Redesigning an antibody against a putative pterin-4-alpha-carbinolamine dehydratase

The target is a putative pterin-4-alpha-carbinolamine dehydratase from Ulvibacterium: MEKLSERTITERLEKFERWQYKDGAIEANFTFKDFREAFSMMTHIAFECEAHNHHPDWTNVYNSLKIRLNTHDAGGVTEKDFQLAHSIEEIIL

The starting antibody Fv, with its heavy chain (HC) and light chain (LC) each numbered sequentially: VH: QVHLEESGGGLVKPGGSLRLSCVASGFTFDDYRMSWIRQAPGKGLEWLSYIHAESPLTSNADSMKGRFTISRDNARSSLYLQVHSLRVEDTAVYYCARVRVNYELNARFFDHWGQGTLVTVSS VL: QSALTQPPSASGTPGQRVTISCSGSSSNPIALNVHWYQQLPGTAPKLLIYSFDNRPSGVPDRFSGSRSGTSASLAISGLRSEDEADYYCAAKDTFLRADVFGTGTKVTVL

Predicted starting complex, target first:
């Protein structure tokens, strides 16, 4: 999977409002009602990550979830990252 | 003012095909996900599918499996539903709906609906 | 198709308060946002309430929504004859990756 250029990433993100390009990854922040809801969503996302064989760098603090995606073997953001980001949004929204 | 206008319904025999259209106006079509929902006569609402603003990402109900294809043409502000292999149970009013996303609430919902187009599947 | 459960009907006289419940199954209770749609006779559905208790611009304040535990409710205070309609709740079923509507409630104004 080839690393995408910053121009391509920026263009893809124009219609992907929740996500931003930051420090070699695409990143989104989600806030839920409480920890139960955040953890429930993380569980659903985890199953999707296994189906994609692609996993985020993510941080959960109470009701807050930060998700960062890049493709470590490619040294940047690839199409795999965007595919998983779309699936994550489908689960949460 | 947001407006959605469906067309392409009609009387068709079982096994037939139709292409439903929805023309949008009064908003930036490219910025919104769109959805099809149907309602059989005297019955409740059934969600069929939605399509992301950036095609080809779609989500489909199991009832659509292999017979219905959602698509959009952003240049024409139009949403489509291609329906194949129609059955009598597909008889319904088919609604086009705009999907609103609220990121603060992590929610999506249908904030504007067309008036629907009737599909009747009968011998 | 899995559906959210609503009472099939509710009724009241003008000026009364009517409430409609919306619940998931015992094995799949509501944990996510619930929305409400009004369908007047012979017309398309219209968004009435989103995410439990948010009222869009143009919806009268006599319509309100609430959440109690794993269920949701719609209340119509000051019932009027024009409120005679079918009312549907809706939510996402995260397991099915699908939007799901309730079974519908016909409100009759006596």
């Amino acid at each position: 999977m080839e690393k995408l250029s910053e121009r391509t990433i920026t263009e893809r993100l124009e219609k992907f409002e929740r996500w931003q390009y930051k420090d070699g990854a695409i990143e989104a922040n989600f806030t839920f009602k409480d920890f139960r809801e955040a953890f429930s969503m993380m569980t659903h996302i985890a199953f999707e990550c296994e189906a994609h064989n692609h996993h985020p760098d993510w941080t959960n603090v109470y009701n807050s979830l930060k998700i960062r995606l890049n493709t470590h073997d490619a040294g940047g953001v690839t199409e795999k990252d965007f595919q998983l980001a779309h699936s994550i949004e489908e689960i949460i929204l | 003012q947001v407006h959605l206008e469906e067309s392409g319904g009609g009387l068709v025999k079982p096994g037939g095909s139709l292409r439903l259209s929805c023309v949008a106006s009064g908003f930036t079509f490219d910025d919104y996900r769109m959805s099809w929902i149907r309602q059989a006569p005297g019955k409740g609402l059934e969600w069929l599918s939605y399509i992301h603003a950036e095609s080809p990402l779609t989500s489909n109900a199991d009832s659509m499996k292999g017979r219905f294809t959602i698509s959009r043409d952003n240049a024409r502000s139009s949403l489509y539903l291609q329906v194949h292999s129609l059955r009598v149970e597909d008889t319904a009013v088919y609604y086009c709906a705009r999907v609103r996303v609220n990121y603060e609430l992590n929610a999506r919902f249908f904030d504007h609906w067309g008036q629907g187009t009737l599909v009747t599947v009968s011998s | 198709q899995s559906a959210l459960t609503q009472p099939p009907s509710a009724s009241g006289t003008p000026g009364q308060r009517v409430t409609i419940s919306c619940s998931g199954s015992s094995s799949n209770p509501i944990a996510l946002n619930v929305h409400w749609y009004q369908q007047l006779p012979g017309t398309a559905p219209k968004l009435l309430i989103y995410s439990f208790d948010n009222r869009p611009s143009g919806v009268p304040d006599r319509f309100s929504g609430s959440r109690s535990g794993t269920s949701a409710s719609l209340a119509i205070s000051g019932l009027r004859s024009e409120d005679e309609a079918d009312y549907y709740c809706a939510a996402k079923d995260t397991f099915l990756r699908a939007d799901v509507f309730g079974t519908g409630t016909k409100v009759t104004v006596l």

None of these antibodies has been made or tested; all structures and binding effects are predictions.

Problem: Is HC Ser59→Asp + HC Val101→Tyr expected to increase affinity for the target?

Solution: No, a large decrease is expected. Ser59, in CDR-H2, grazes target Glu90, and Val101, in CDR-H3, rests against the target's last residue, Leu93. The variant cannot be placed reliably on the target. Aspartate may repel Glu90, or tyrosine may be too big beside Leu93. The starting design stays.

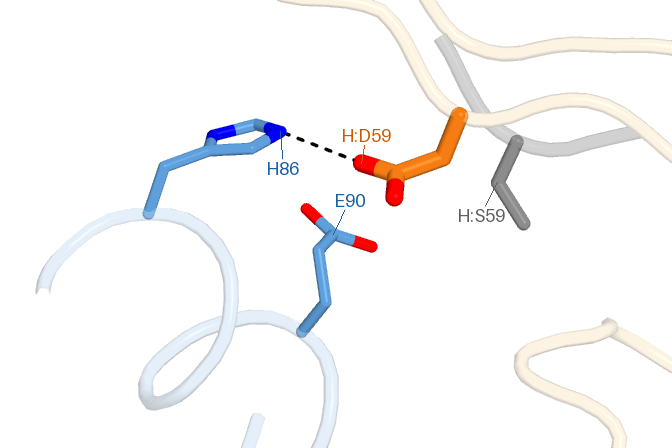
HC Ser59→Asp near target His86 and Glu90, with the old side chain gray, the new one orange and target residues blue. Here and below, any dashes link polar atoms that lie close in one sampled model; a bond that most other predictions lack is treated as absent in the text.

Problem: Is it correct to say that HC Thr58→Asn + HC Asn106→Lys outperforms the starting design?

Solution: No, predicted binding is about on par. Position 58 in CDR-H2 gains a backbone hydrogen bond to target His86. In CDR-H3, lysine keeps asparagine's hydrogen bond to the target's Thr31 backbone and its contact with Ile92, and adds Phe32. But HC Tyr103 and Arg108 lose hydrogen bonds, perhaps cancelling the gains. Neither change is kept.

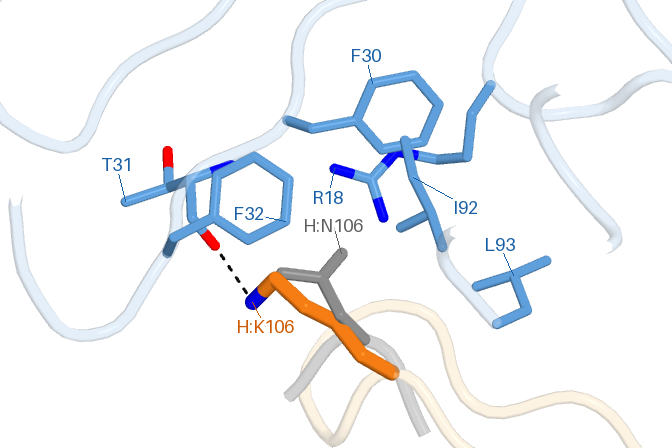
HC Asn106→Lys with target Thr31, Phe32 and Ile92.

Problem: Consider HC Ala107→Trp + HC Arg108→Tyr, in CDR-H3. Does it raise, lower or preserve binding?

Solution: It lowers predicted binding sharply. Ala107 only brushes target Leu93, while Arg108 lies against that residue and hydrogen-bonds to its backbone. No trustworthy complex emerges for the variant. Adjacent aromatic rings may overcrowd the space or reshape the loop, and the pair is dropped.

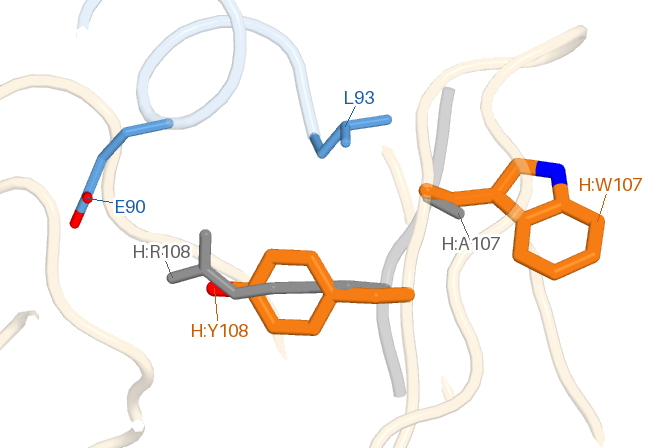
HC Ala107→Trp + HC Arg108→Tyr laid onto the earlier design's pose, beside target Glu90 and Leu93.

Problem: If HC Asp30→Gly + HC Tyr103→Asp were built, would it beat the starting design?

Solution: Probably not; it is predicted to fall far short. Asp30, in CDR-H1, has no lasting target contact. Tyr103, in CDR-H3, leans on target Arg18 and Leu93, and its backbone hydrogen-bonds to Arg18. The variant's position is uncertain, but a short, charged aspartate seems a poor substitute for that broad ring. Both changes are discarded.

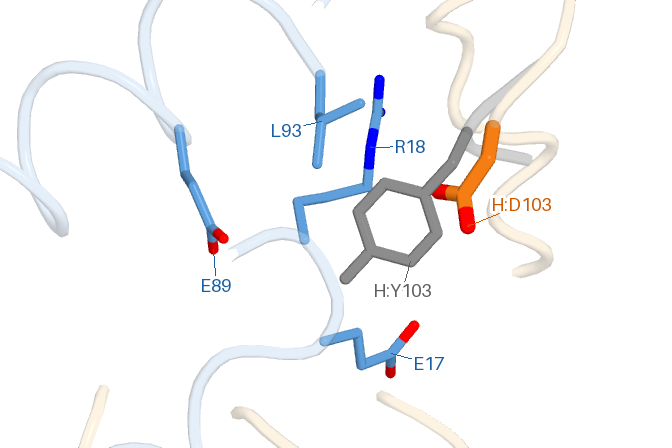
HC Tyr103→Asp among target Glu17, Arg18, Glu89 and Leu93.

Problem: After HC Tyr103→Gln + HC Asn106→Leu, does the antibody bind more or less avidly?

Solution: Less avidly, the prediction suggests. Gln103 keeps the backbone bond to target Arg18, adds another hydrogen bond to it and touches Glu17 and Leu93. Leu106 nestles against target Phe32, Ile92 and Leu93, but its nonpolar side chain gives up the bond to Thr31. The new contacts apparently cannot repay the lost ring, the lost bond or both, so the starting design stands.

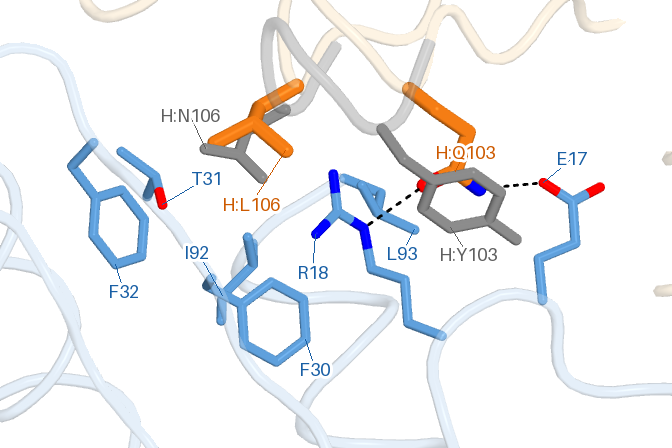
HC Tyr103→Gln + HC Asn106→Leu with target Arg18, Thr31, Phe32, Ile92 and Leu93.

Problem: Would HC Asn106→Pro + LC Thr94→Tyr compromise the antibody's hold?

Solution: Yes, a weaker hold is predicted. In CDR-L3, Thr94 touches target His44, and tyrosine extends to Met41 and Ile91 as well. Pro106 meets target Phe32 and Ile92 but, like leucine, cannot hydrogen-bond to Thr31. HC Tyr103 and LC Lys92 also lose hydrogen bonds. These losses may outweigh the extra packing, and neither change survives.

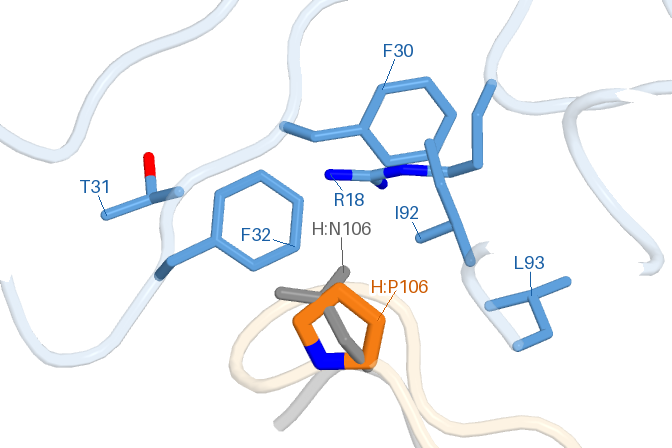
HC Asn106→Pro beside target Thr31, Phe32 and Ile92.

Problem: Is HC Arg33→Trp + LC Thr94→Ile expected to increase affinity?

Solution: Yes, an increase is expected. In CDR-H1, Arg33's salt bridge to target Glu89 gives way to a tryptophan lying against the same residue. Ile94 keeps target His44 and adds Met41, a natural partner for a hydrophobic side chain. HC Glu54 gains a salt bridge to target Arg12, although HC Tyr50 and Tyr103 lose hydrogen bonds to Glu90 and Arg18, respectively. Better nonpolar packing may explain the gain, though the credit cannot be divided. This becomes the best design so far.

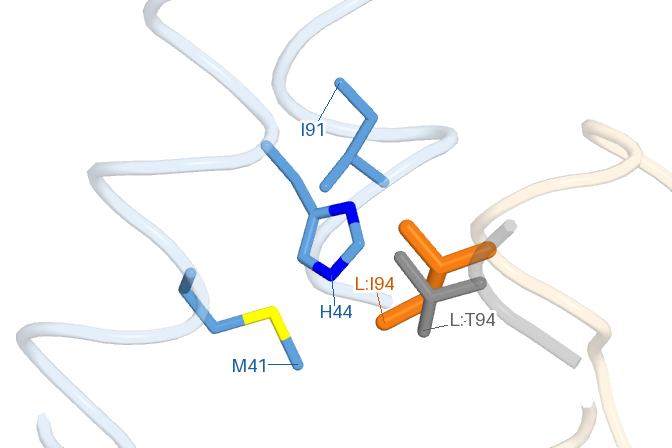
LC Thr94→Ile with target Met41, His44 and Ile91.

Problem: Is it correct to say that HC Asn102→Asp + HC Tyr103→Gln outperforms the best design so far?

Solution: No, it is predicted to underperform. Position 102 in CDR-H3 only skims target Leu93 either way. Tyr103 by now spans target Glu17, Arg18, Phe30, Glu89 and Leu93, with a hydrogen bond to Glu89, and glutamine retains only Arg18. That shrunken footprint is the likely cost, and the pair is set aside.

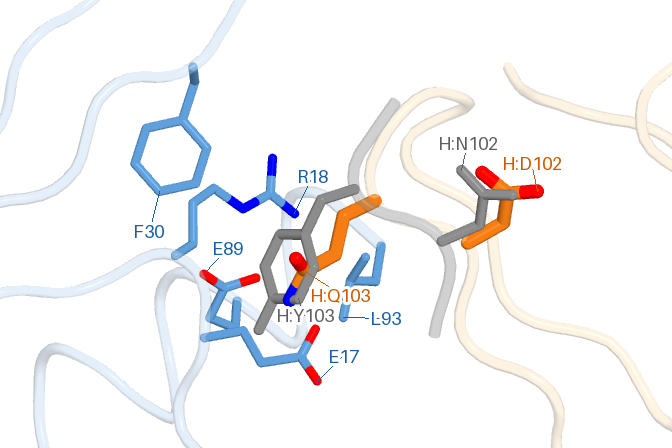
HC Asn102→Asp + HC Tyr103→Gln near target Arg18, Phe30, Glu89 and Leu93.

Problem: Consider HC Glu54→Gln + HC Val101→Tyr. Does it raise, lower or preserve binding?

Solution: It greatly lowers predicted binding. Glu54, in CDR-H2, touches target Phe16 and forms a salt bridge with Arg12 that neutral glutamine cannot make. Val101 sits against target Leu93. As in the earlier variant carrying Tyr101, no dependable binding geometry appears, which casts suspicion on the tyrosine without isolating it. Neither change is adopted.

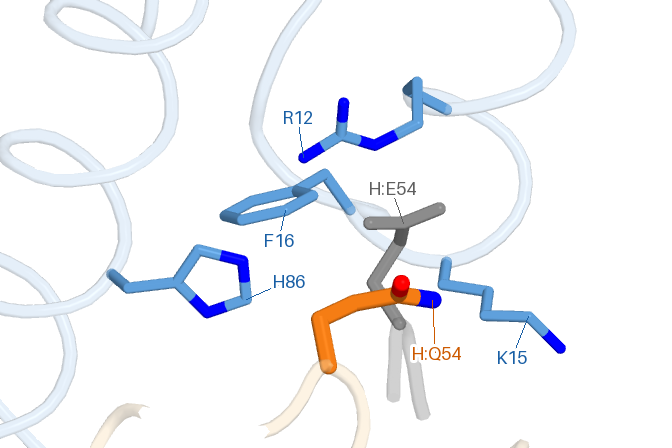
HC Glu54→Gln near target Arg12, Lys15 and Phe16.

Problem: If HC His52→Tyr + HC Ser59→His were built, would it beat the best design so far?

Solution: Probably not; they are predicted to be about even. In CDR-H2, Tyr52 keeps histidine's contact with target His86 but trades Phe16 for a hydrogen bond to Glu90. Ser59 hydrogen-bonds to both His86 and Glu90, whereas His59 engages only Glu90. The contacts seem reshuffled with no net benefit, so the best design so far stays.

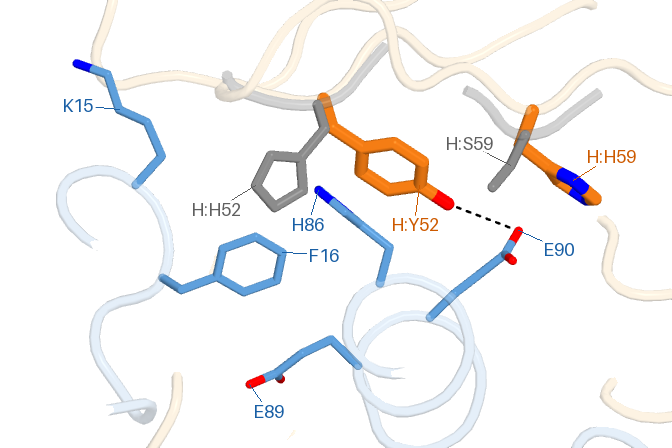
HC His52→Tyr + HC Ser59→His with target Phe16, His86 and Glu90.

Problem: After HC His52→Arg + HC Leu57→Tyr, does the antibody bind more or less avidly?

Solution: More avidly, by prediction. Arg52 keeps target Phe16 and His86, hydrogen-bonds to the Lys15 backbone and forms a salt bridge with Glu89. Nearby in CDR-H2, Tyr57 retains leucine's contacts with target Phe16, Gln83 and His86, reaches Phe82, and hydrogen-bonds to Arg12 and Glu79. Both side chains preserve packing while adding polar partners, which plausibly suits this mixed aromatic and charged surface. Both are carried forward.

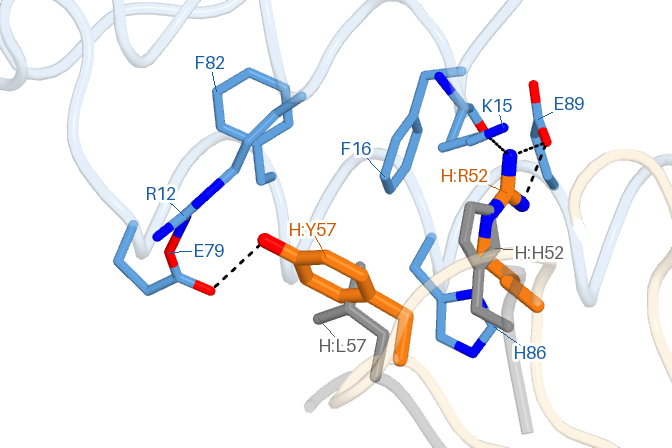
HC His52→Arg + HC Leu57→Tyr with target Arg12, Lys15, Phe16, Glu79, Phe82, His86 and Glu89.

Problem: Would HC Thr58→Ser + HC Tyr103→Leu compromise the antibody's hold?

Solution: Yes, the predicted hold is much weaker. Thr58 has acquired a backbone hydrogen bond to target His86, which is lost with serine. Leu103 still meets target Glu17, Arg18 and Leu93 and gains a backbone bond to Arg18, but loses Phe30 and Glu89. Hydrophobicity alone seems not to replace tyrosine's reach and hydroxyl. The pair is dropped.

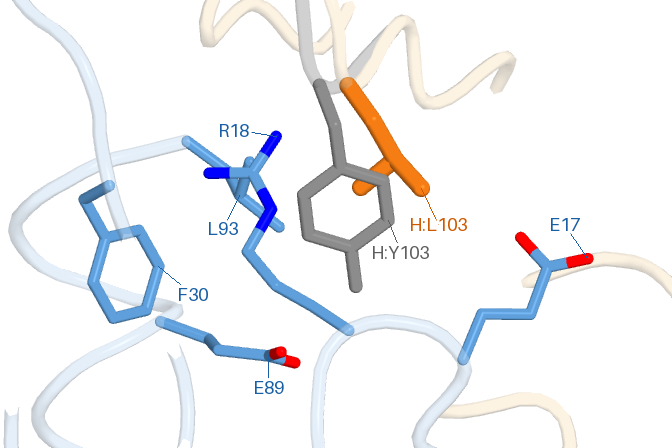
HC Tyr103→Leu among target Glu17, Arg18, Phe30, Glu89 and Leu93.

Problem: Is HC Tyr103→Pro + LC Phe95→Trp expected to increase affinity?

Solution: No, a large decrease is expected. In CDR-L3, Trp95 keeps phenylalanine's contact with target His44 and adds Phe47. Pro103, however, touches only target Arg18 and may also constrain its loop. Losing the tyrosine probably dominates, and neither change is kept.

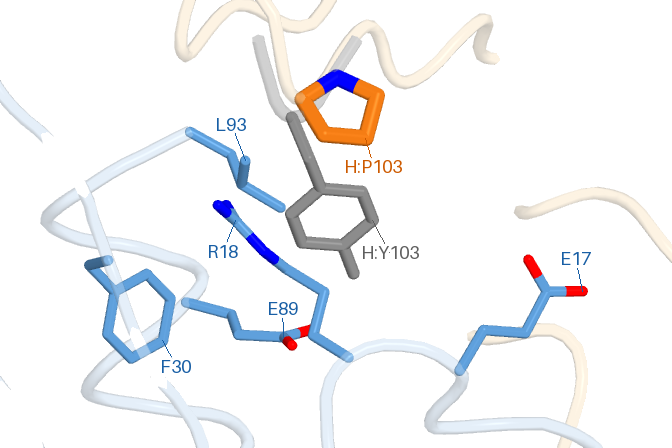
HC Tyr103→Pro with target Arg18, Phe30, Glu89 and Leu93.

Problem: Is it correct to say that HC Arg108→Leu + LC Pro29→Gly outperforms the best design so far?

Solution: Yes, it is predicted to bind better. Arg108 hydrogen-bonds to the backbone of target Glu90 and Leu93. Leucine instead settles against Leu93, while LC Lys92 shifts a hydrogen bond from the target's Ile92 backbone to that of Glu90. A modest hydrophobic side chain may suit this spot better than a charged or aromatic one. Position 29 in CDR-L1 has no stable target contact either way, though glycine could act through loop flexibility. Both changes are retained.

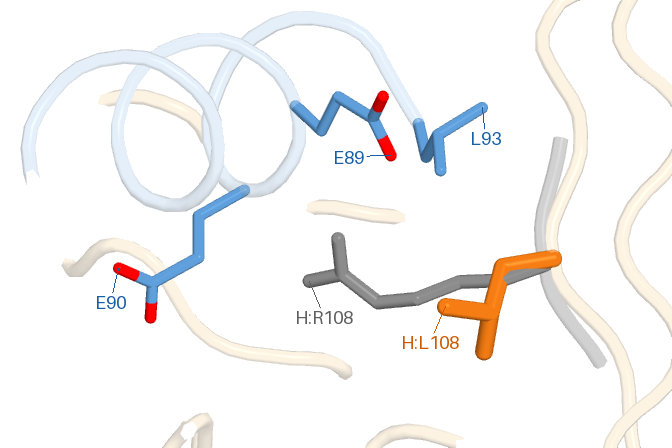
HC Arg108→Leu beside target Glu89, Glu90 and Leu93.

Problem: Consider LC Ala31→Phe + LC Arg97→Tyr. Does it raise, lower or preserve binding?

Solution: It roughly preserves predicted binding. In CDR-L1, Ala31 grazes target Glu37, and phenylalanine only brushes Glu37 and Lys33. In CDR-L3, Tyr97 keeps arginine's contact with target Ile91 but forfeits salt bridges to Glu48 and Glu90. HC Glu54 regains its bridge to target Arg12, yet the contacts do not fully explain the tie. The pair is not adopted.

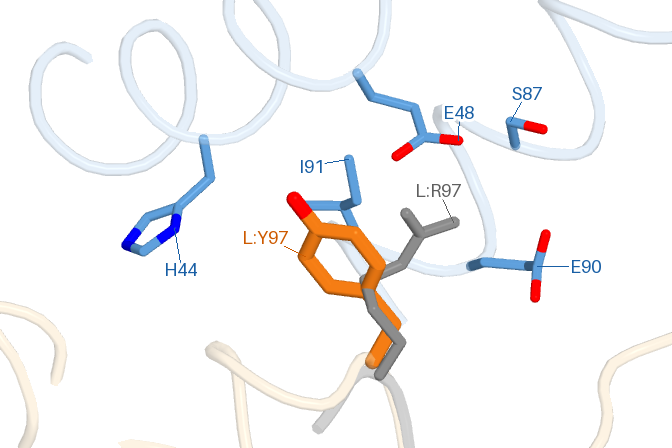
LC Arg97→Tyr with target His44, Glu48, Glu90 and Ile91.

The best design overall is predicted to bind far better than the start and has a confidently modelled interface. It carries HC Arg33→Trp + HC His52→Arg + HC Leu57→Tyr + HC Arg108→Leu + LC Pro29→Gly + LC Thr94→Ile.

Its sequence is: VH: QVHLEESGGGLVKPGGSLRLSCVASGFTFDDYWMSWIRQAPGKGLEWLSYIRAESPYTSNADSMKGRFTISRDNARSSLYLQVHSLRVEDTAVYYCARVRVNYELNALFFDHWGQGTLVTVSS VL: QSALTQPPSASGTPGQRVTISCSGSSSNGIALNVHWYQQLPGTAPKLLIYSFDNRPSGVPDRFSGSRSGTSASLAISGLRSEDEADYYCAAKDIFLRADVFGTGTKVTVL

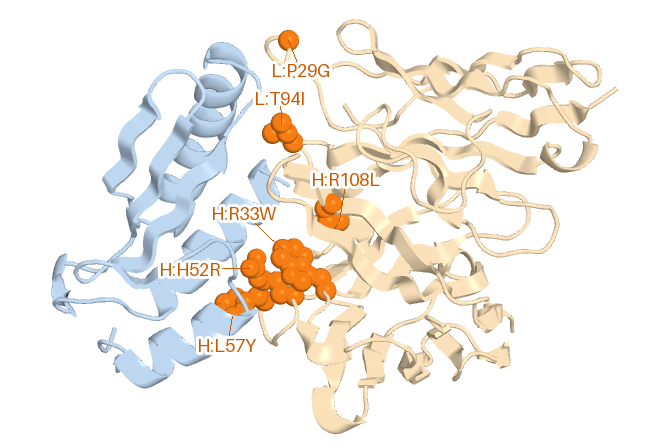
The whole final complex, with the target pale blue, the antibody pale orange and side chains that differ from the start as orange spheres.

The predictions favor a binder that wraps the target's C-terminal end in nonpolar and aromatic side chains. In the final model, HC Trp33, Val101, Tyr103 and Leu108 all meet target Leu93, while LC Lys92 hydrogen-bonds to the target backbone there. Tyrosine is the preferred residue at HC 103, where it also reaches target Arg18, Phe30 and Glu89: every variant replacing it does worse. HC 106 appears to need a donor for the target's Thr31 backbone, such as asparagine or lysine.

Around target Phe16 and His86, the predictions favor side chains that both pack and make polar bonds, namely HC Arg52 toward Glu89 and HC Tyr57 toward Arg12 and Glu79. Hydrophobic LC Ile94 suits target Met41 and His44, whereas the salt bridges of LC Arg97 seem negotiable. They disfavor large aromatics at HC 101, 107 and 108, and possibly an acid at HC 59 facing target Glu90. Because every change came with a partner, these preferences remain inferences.